A tyrosine on one helix of this ribosome hibernation promoting factor from Myxococcota sits close to a pair of aspartates, offering a binder an aromatic ring and negative charge side by side. Here a script makes substitutions in a nanobody against that site, always building on the running best. Every structure and outcome below is computed, not measured.

Target: MEIQHTAKDFELTDAIRGYAEEKFGKACSQLDGFSGIRLHLTYEQIGHSNHGDNQGCTAILFVPNSEPLKAEEATSDLYATIDAAAKDIERQVRRYREKHIERQQRGG

Starting nanobody: QVQLQESGGGLVQAGGSLRLSCAASGNVSILYFMGWYRQAPGKEREFVAGIRDDETDYADSVKGRFTISRDNAKNTVYLQMNSLKPEDTAVYYCAATDPSVLTDYWGQGTQVTVSS

Predicted structure:
Amino acid sequence: MEIQHTAKDFELTDAIRGYAEEKFGKACSQLDGFSGIRLHLTYEQIGHSNHGDNQGCTAILFVPNSEPLKAEEATSDLYATIDAAAKDIERQVRRYREKHIERQQRGG
Amino acid sequence: QVQLQESGGGLVQAGGSLRLSCAASGNVSILYFMGWYRQAPGKEREFVAGIRDDETDYADSVKGRFTISRDNAKNTVYLQMNSLKPEDTAVYYCAATDPSVLTDYWGQGTQVTVSS
């Protein structure tokens, strides 16, 4: 699976990049063997406040025969934000995978 | 400003165990995330295990076999590696991130070799 990282107005550290690749790789593991799977991750530090949920991550997962799957999360901790976004993507991947099987069974 | 020193690598037979240590020195009060990454020949560096506050995370490939822990009194993070497999052979790097997540600190790495 191809993963693209974009950080708005800062440079993503190598530690965060590797962490995100593991978490989202696991989240999308039910799509192993599918072609045309691409994930775009966008990271944002929202505003200049030292308080609140200002560490954002948007995940856009491109899958065959469907609109992209999207998760948007923000917390005070980018590692926690990545965890939440990956869990959201994992739930959506599971639902997409179940729908894909159902379409094949009906069409077959 | 922060220095990380790995130790505990070596040669071990498949099924064996190793314990890696990462001692942090310098301005250690700024550290939030500490973790282990590994790089096998011809591959990119990958996340293995991490700890932040009381929360631990593991790569799927090591879950159930590896345990990360932290001794705050010694500013040291440990990786207990059990049931080692040849595919665990890599240079293991300790990494730490301050709360801003804008700065990484890395150790120089320690070699782990698992023979079949």

Numbering is sequential along each chain, and all substitutions are the nanobody's. That tyrosine is target Y79, flanked by D77 and D83. The nanobody's CDR1 and CDR2 meet this patch, its framework lies along the helix bearing target A15, Y19 and E22, and CDR3 reaches toward target T13.

## Mutant 1

What do R52H, D57Y and L102F do together?

Prediction: The mutant scores far below the start. In CDR2, R52 forms salt bridges with target D77 and D83, and D57 with target K23; in CDR3, L102 touches target F10. The aromatic replacements give no reliable pose, perhaps because the charge pairing is gone.

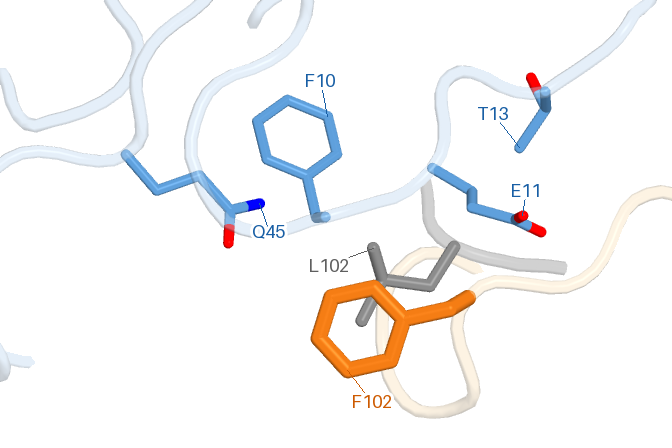
L102F overlaid on the earlier pose near target F10 and T13, with the old side chain gray, the new one orange and target residues blue. Only one of the repeated predictions is pictured each time, with dashes for its possible hydrogen bonds; a bond that most other predictions lack is treated as absent in the text.

## Mutant 2

How about Y32V, R52W and V101L?

Prediction: Binding is predicted to be greatly reduced. Valine cannot make CDR1 Y32's hydrogen bond to target D77, and tryptophan lacks R52's charge. V101 has no stable contact to lose. The complex is too uncertain to read new contacts.

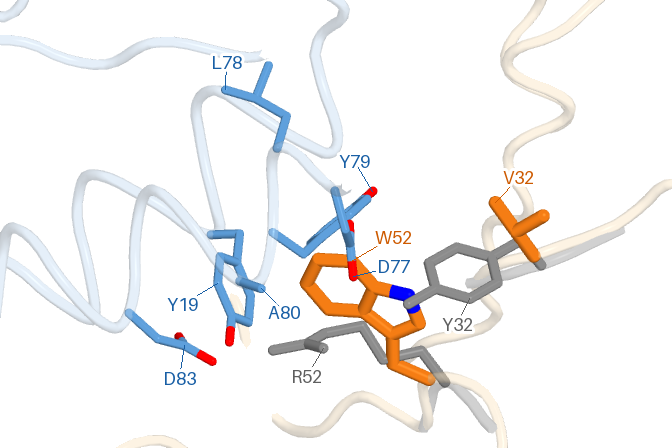
R52W and Y32V overlaid on the earlier pose beside target D77, Y79 and D83.

## Mutant 3

What follows from S100A and L102T in CDR3?

Prediction: This mutant scores above the start and becomes the running best. A100 grazes target Q45, as the serine did, and also Q55. T102 trades leucine's contact with target F10 for a brush with T13 and Q45. Such light contacts do not explain the gain.

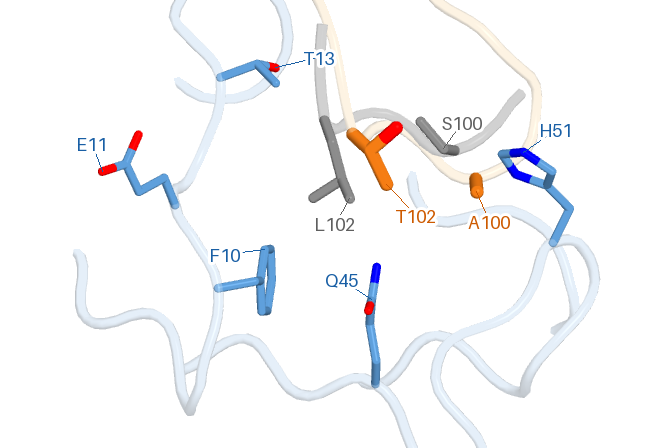
L102T and S100A near target F10, T13 and Q45.

## Mutant 4

How do D53P, D98N and V101G fare?

Prediction: Predicted binding is improved, and all three carry forward. V101, by now resting against target I16, L78 and Y79, becomes a glycine whose backbone hydrogen-bonds to target T13, while nanobody D104 loses its bond there. R52 gains one to target Y19. Positions 53 and 98 make no lasting contact. Glycine's flexibility may help the loop settle, though its effect is not isolated.

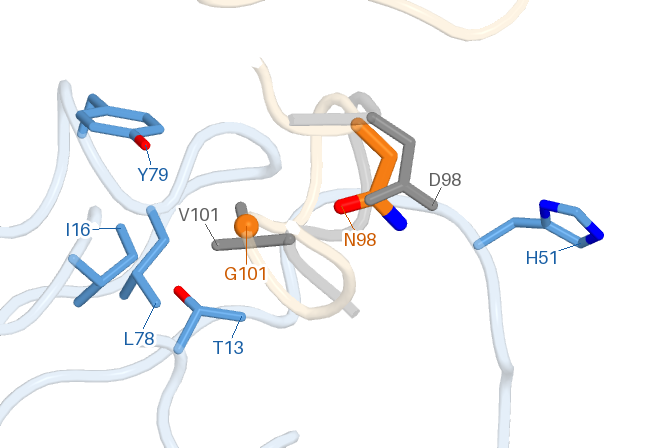
V101G and D98N near target T13, I16, L78 and Y79.

## Mutant 5

What happens with F33V and G101S?

Prediction: They score far below the running best. In CDR1, V33 still touches target Y79, but with a smaller side chain that may cover the ring less well. S101 swaps the backbone bond to target T13 for contact with I16 and L78.

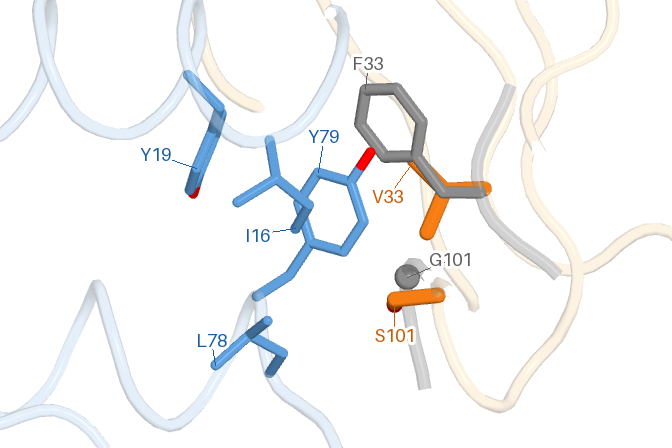
G101S and F33V beside target I16, L78 and Y79.

## Mutant 6

Where do Y32R and D57E lead?

Prediction: Predicted binding is reduced. R32 replaces tyrosine's hydrogen bond and packing on target D77 with a salt bridge. E57 keeps the salt bridge to target K23 but loses the hydrogen bond to Y19, as does R52. Matching charges may not be enough without the right geometry.

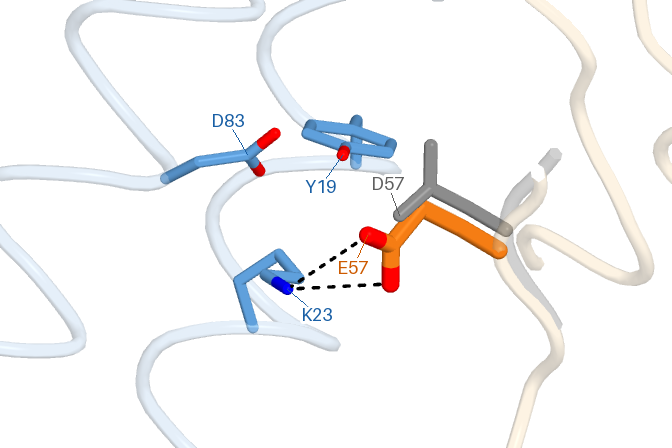
D57E among target Y19, K23 and D83.

## Mutant 7

What about F33L, D57V and A59E?

Prediction: The mutant falls far below the running best, with no dependable pose. Leucine removes the ring against target Y79, valine cannot pair with target K23, and E59 puts an acid where alanine touched target E22. Any of these could hurt.

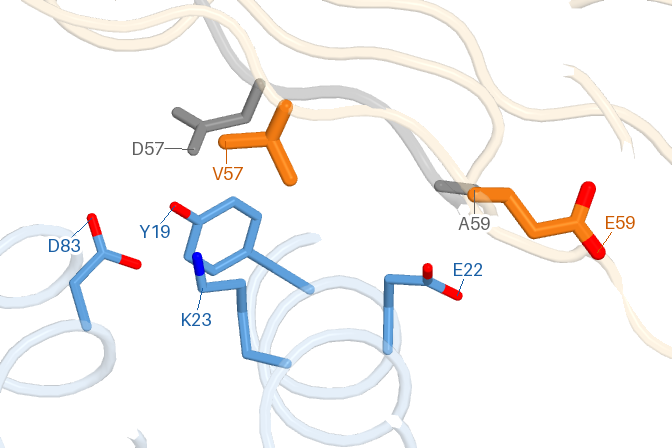
D57V and A59E near target Y19, E22 and K23.

## Mutant 8

What is the effect of R52L and D104S?

Prediction: Predicted binding is sharply reduced, and the pose is unresolved. Leucine cannot replace R52's polar bonds to target Y19, D77 and D83. Serine may be too short for CDR3 D104's hydrogen bonds to the backbone of target D14 and A15.

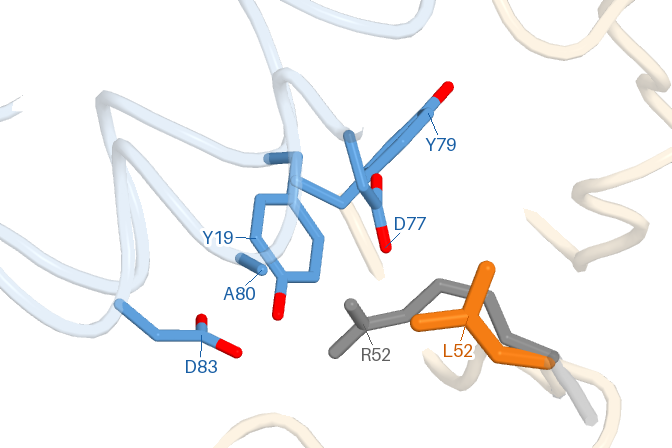
R52L overlaid on the earlier pose among target Y19, D77, Y79 and D83.

## Mutant 9

How do Y32F, F33Y and A100V compare?

Prediction: They score well below the running best. Y33 still meets target Y79, and V100 rests on target Q55. But F32, lacking the hydroxyl, loses target D77, and R52's salt bridge there disappears too. A looser hold on that aspartate is a plausible cost.

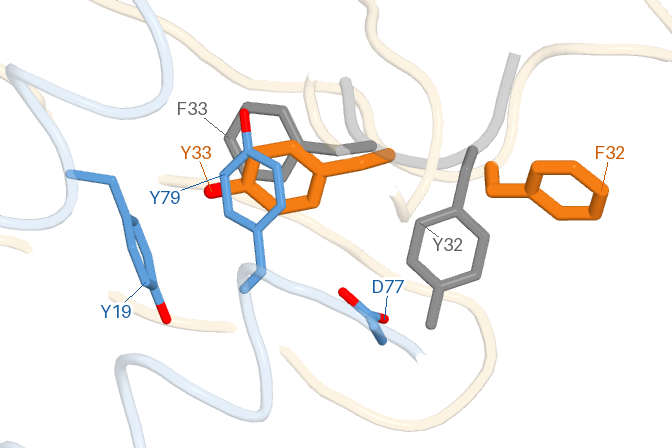
F33Y and Y32F beside target Y19, D77 and Y79.

## Mutant 10

What comes of A100G, T102S and D104L?

Prediction: Modelled binding is heavily reduced, leaving no trustworthy pose. A100 and T102 only skim the target, so the likelier loss is D104's hydrogen bonding to the target backbone, which a leucine side chain cannot supply.

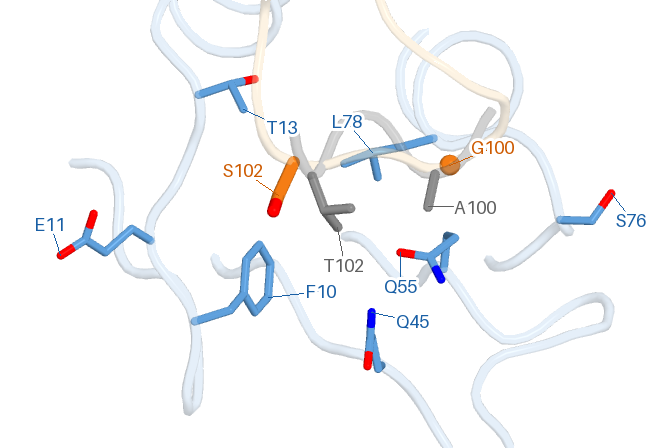
A100G and T102S overlaid on the earlier pose near target T13, Q45, Q55 and L78.

## Mutant 11

What do F33W, T97V and P99T bring?

Prediction: The mutant scores far below the running best. The nanobody adopts a different pose: W33 leaves target Y79 for F62 and P68, V97 loses threonine's hydrogen bond to Y79, and T99's backbone bonds to target Q4 and H40. Tryptophan may be too bulky for the original fit.

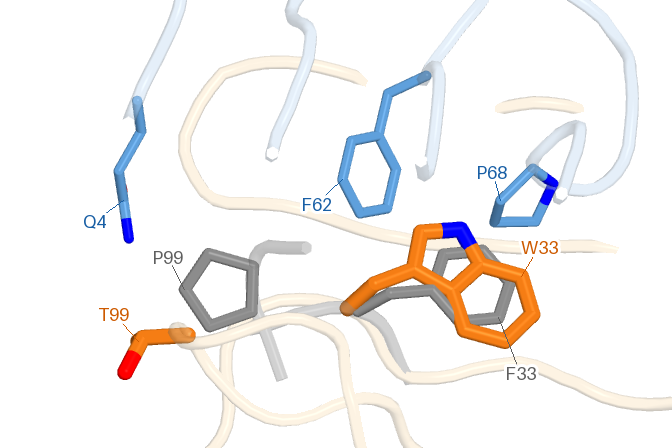
F33W and P99T near target Q4, F62 and P68, with the old binder overlaid on the new pose.

## Mutant 12

And L31I, T97G and P99I?

Prediction: Predicted binding is improved, making this the new running best. Where proline only skimmed the target, I99 lies against target D77 and forms a backbone-to-backbone hydrogen bond with L78. That may outweigh losing T97's bond to target Y79 and G101's to T13. Position 31 stays out of steady contact.

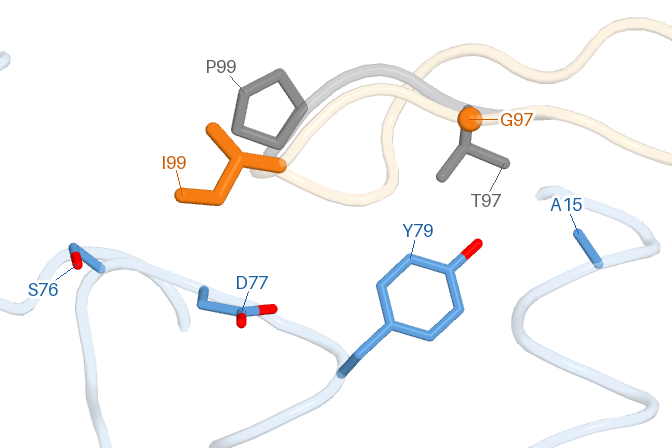
P99I and T97G near target S76, D77 and Y79.

## Mutant 13

How does the design respond to R52N, G97I and N98R?

Prediction: It scores far below the running best, without a credible pose. Asparagine lacks arginine's reach and charge for target D77 and D83. Positions 97 and 98 graze target Y79, where larger side chains might crowd.

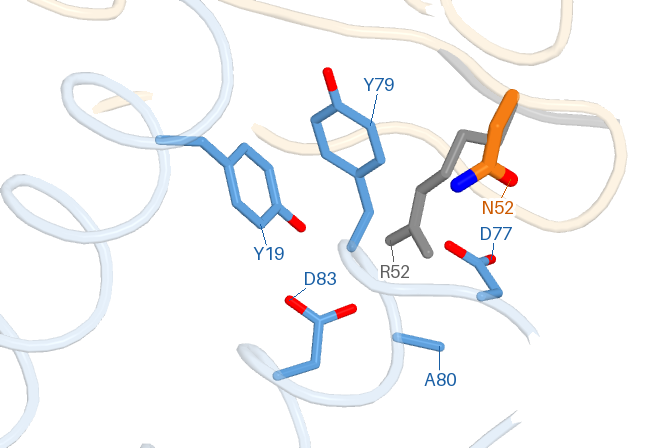
R52N overlaid on the earlier pose beside target D77, Y79 and D83.

## Mutant 14

What results from F33W, D57E and G97Q?

Prediction: Expected binding is much reduced, and no pose is convincing. W33 and Q97 both add bulk at positions touching target Y79, while E57 lengthens the acid that meets target Y19 and K23. Crowding is one possible cause.

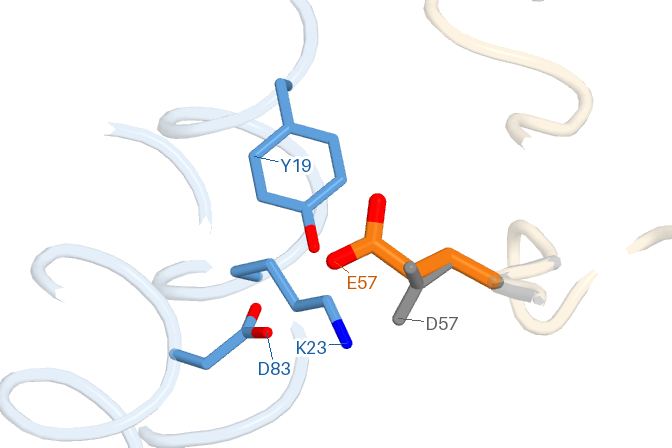
D57E overlaid on the earlier pose among target Y19, K23 and D83.

## Mutant 15

What about I30S, I99R and D104E?

Prediction: Predicted binding is essentially unchanged, so the running best stays. R99 preserves the backbone bond to target L78, and E104 those to target D14 and A15, though it nears D14's negative charge. Position 30 has no stable contact. Keeping these backbone bonds may matter more than the exact side chains.

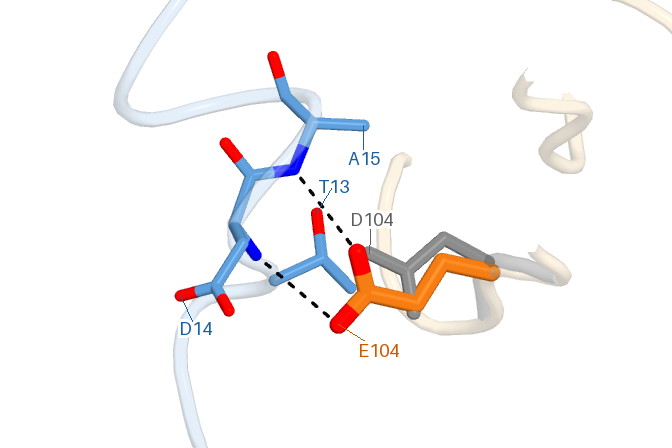
D104E beside target T13, D14 and A15.

## Mutant 16

How does I99R fare alongside T103E?

Prediction: The mutant scores about level with the running best and is not kept. R99 holds on to target L78 and adds a hydrogen bond to S76, with no evident benefit. E103 grazes target T13, as threonine did.

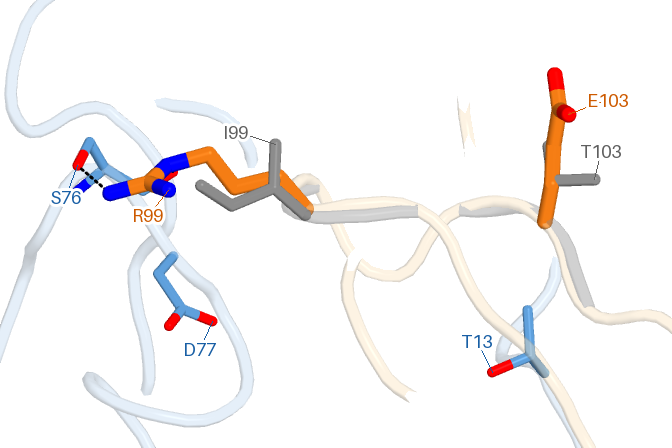
I99R and T103E near target T13, S76 and D77.

## Mutant 17

What changes with R52K and A59T?

Prediction: Predicted binding is reduced. K52 retains target Y19, Y79 and D83 but loses D77, suggesting that lysine's compact tip cannot span the aspartates as arginine's broad head does. T59 hydrogen-bonds to target E22, while nanobody D60 loses its backbone bond there.

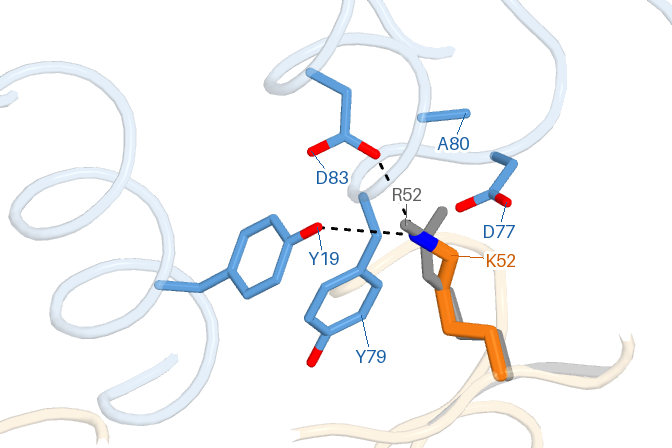
R52K among target Y19, D77, Y79 and D83.

## Mutant 18

What do F33Y, R52H and I99P produce?

Prediction: They score far below the running best. Y33 touches target Y19 as well as Y79. P99 keeps the backbone bond to target L78 but no longer leans on D77. H52 hydrogen-bonds to target D83, probably a poor substitute for arginine's salt bridges.

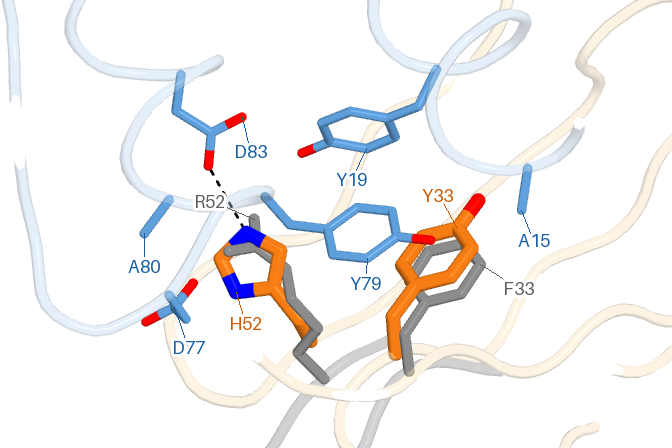
R52H and F33Y beside target Y19, D77, Y79 and D83.

## What this target wants

The overall best is mutant 12, which scores far above the start and has a confidently predicted interface. It carries L31I, D53P, T97G, D98N, P99I, S100A, V101G and L102T.

Final nanobody: QVQLQESGGGLVQAGGSLRLSCAASGNVSIIYFMGWYRQAPGKEREFVAGIRPDETDYADSVKGRFTISRDNAKNTVYLQMNSLKPEDTAVYYCAAGNIAGTTDYWGQGTQVTVSS

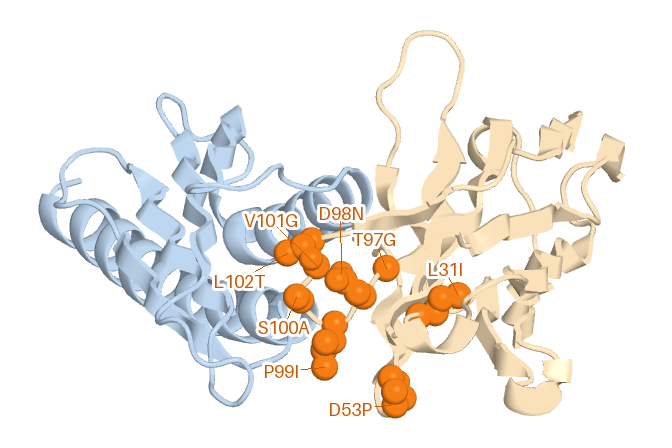
The final complex, with the target pale blue, the nanobody pale orange and side chains that differ from the start as orange spheres.

Because substitutions came in groups, the lessons for single positions are inferences. The predictions favor arginine at nanobody position 52, spanning target D77 and D83 beside Y79. Around it they favor tyrosine at 32 to hydrogen-bond with target D77, phenylalanine at 33 against target Y79, and a short acid at 57 for target Y19 and K23. Framework Y37, F47, D60 and W106, never varied, line the target helix from D14 to K26.

In CDR3, the predictions favor backbone hydrogen bonds: position 99, as isoleucine or arginine, reaches target L78, and an acid at 104 engages the backbone of target D14 and A15. The best design has small residues at 97 and 100 to 102. The changes to avoid, on these predictions, are replacing Y32, F33, R52 or D57, even with close relatives, adding bulk at 97, and removing the acid at 104.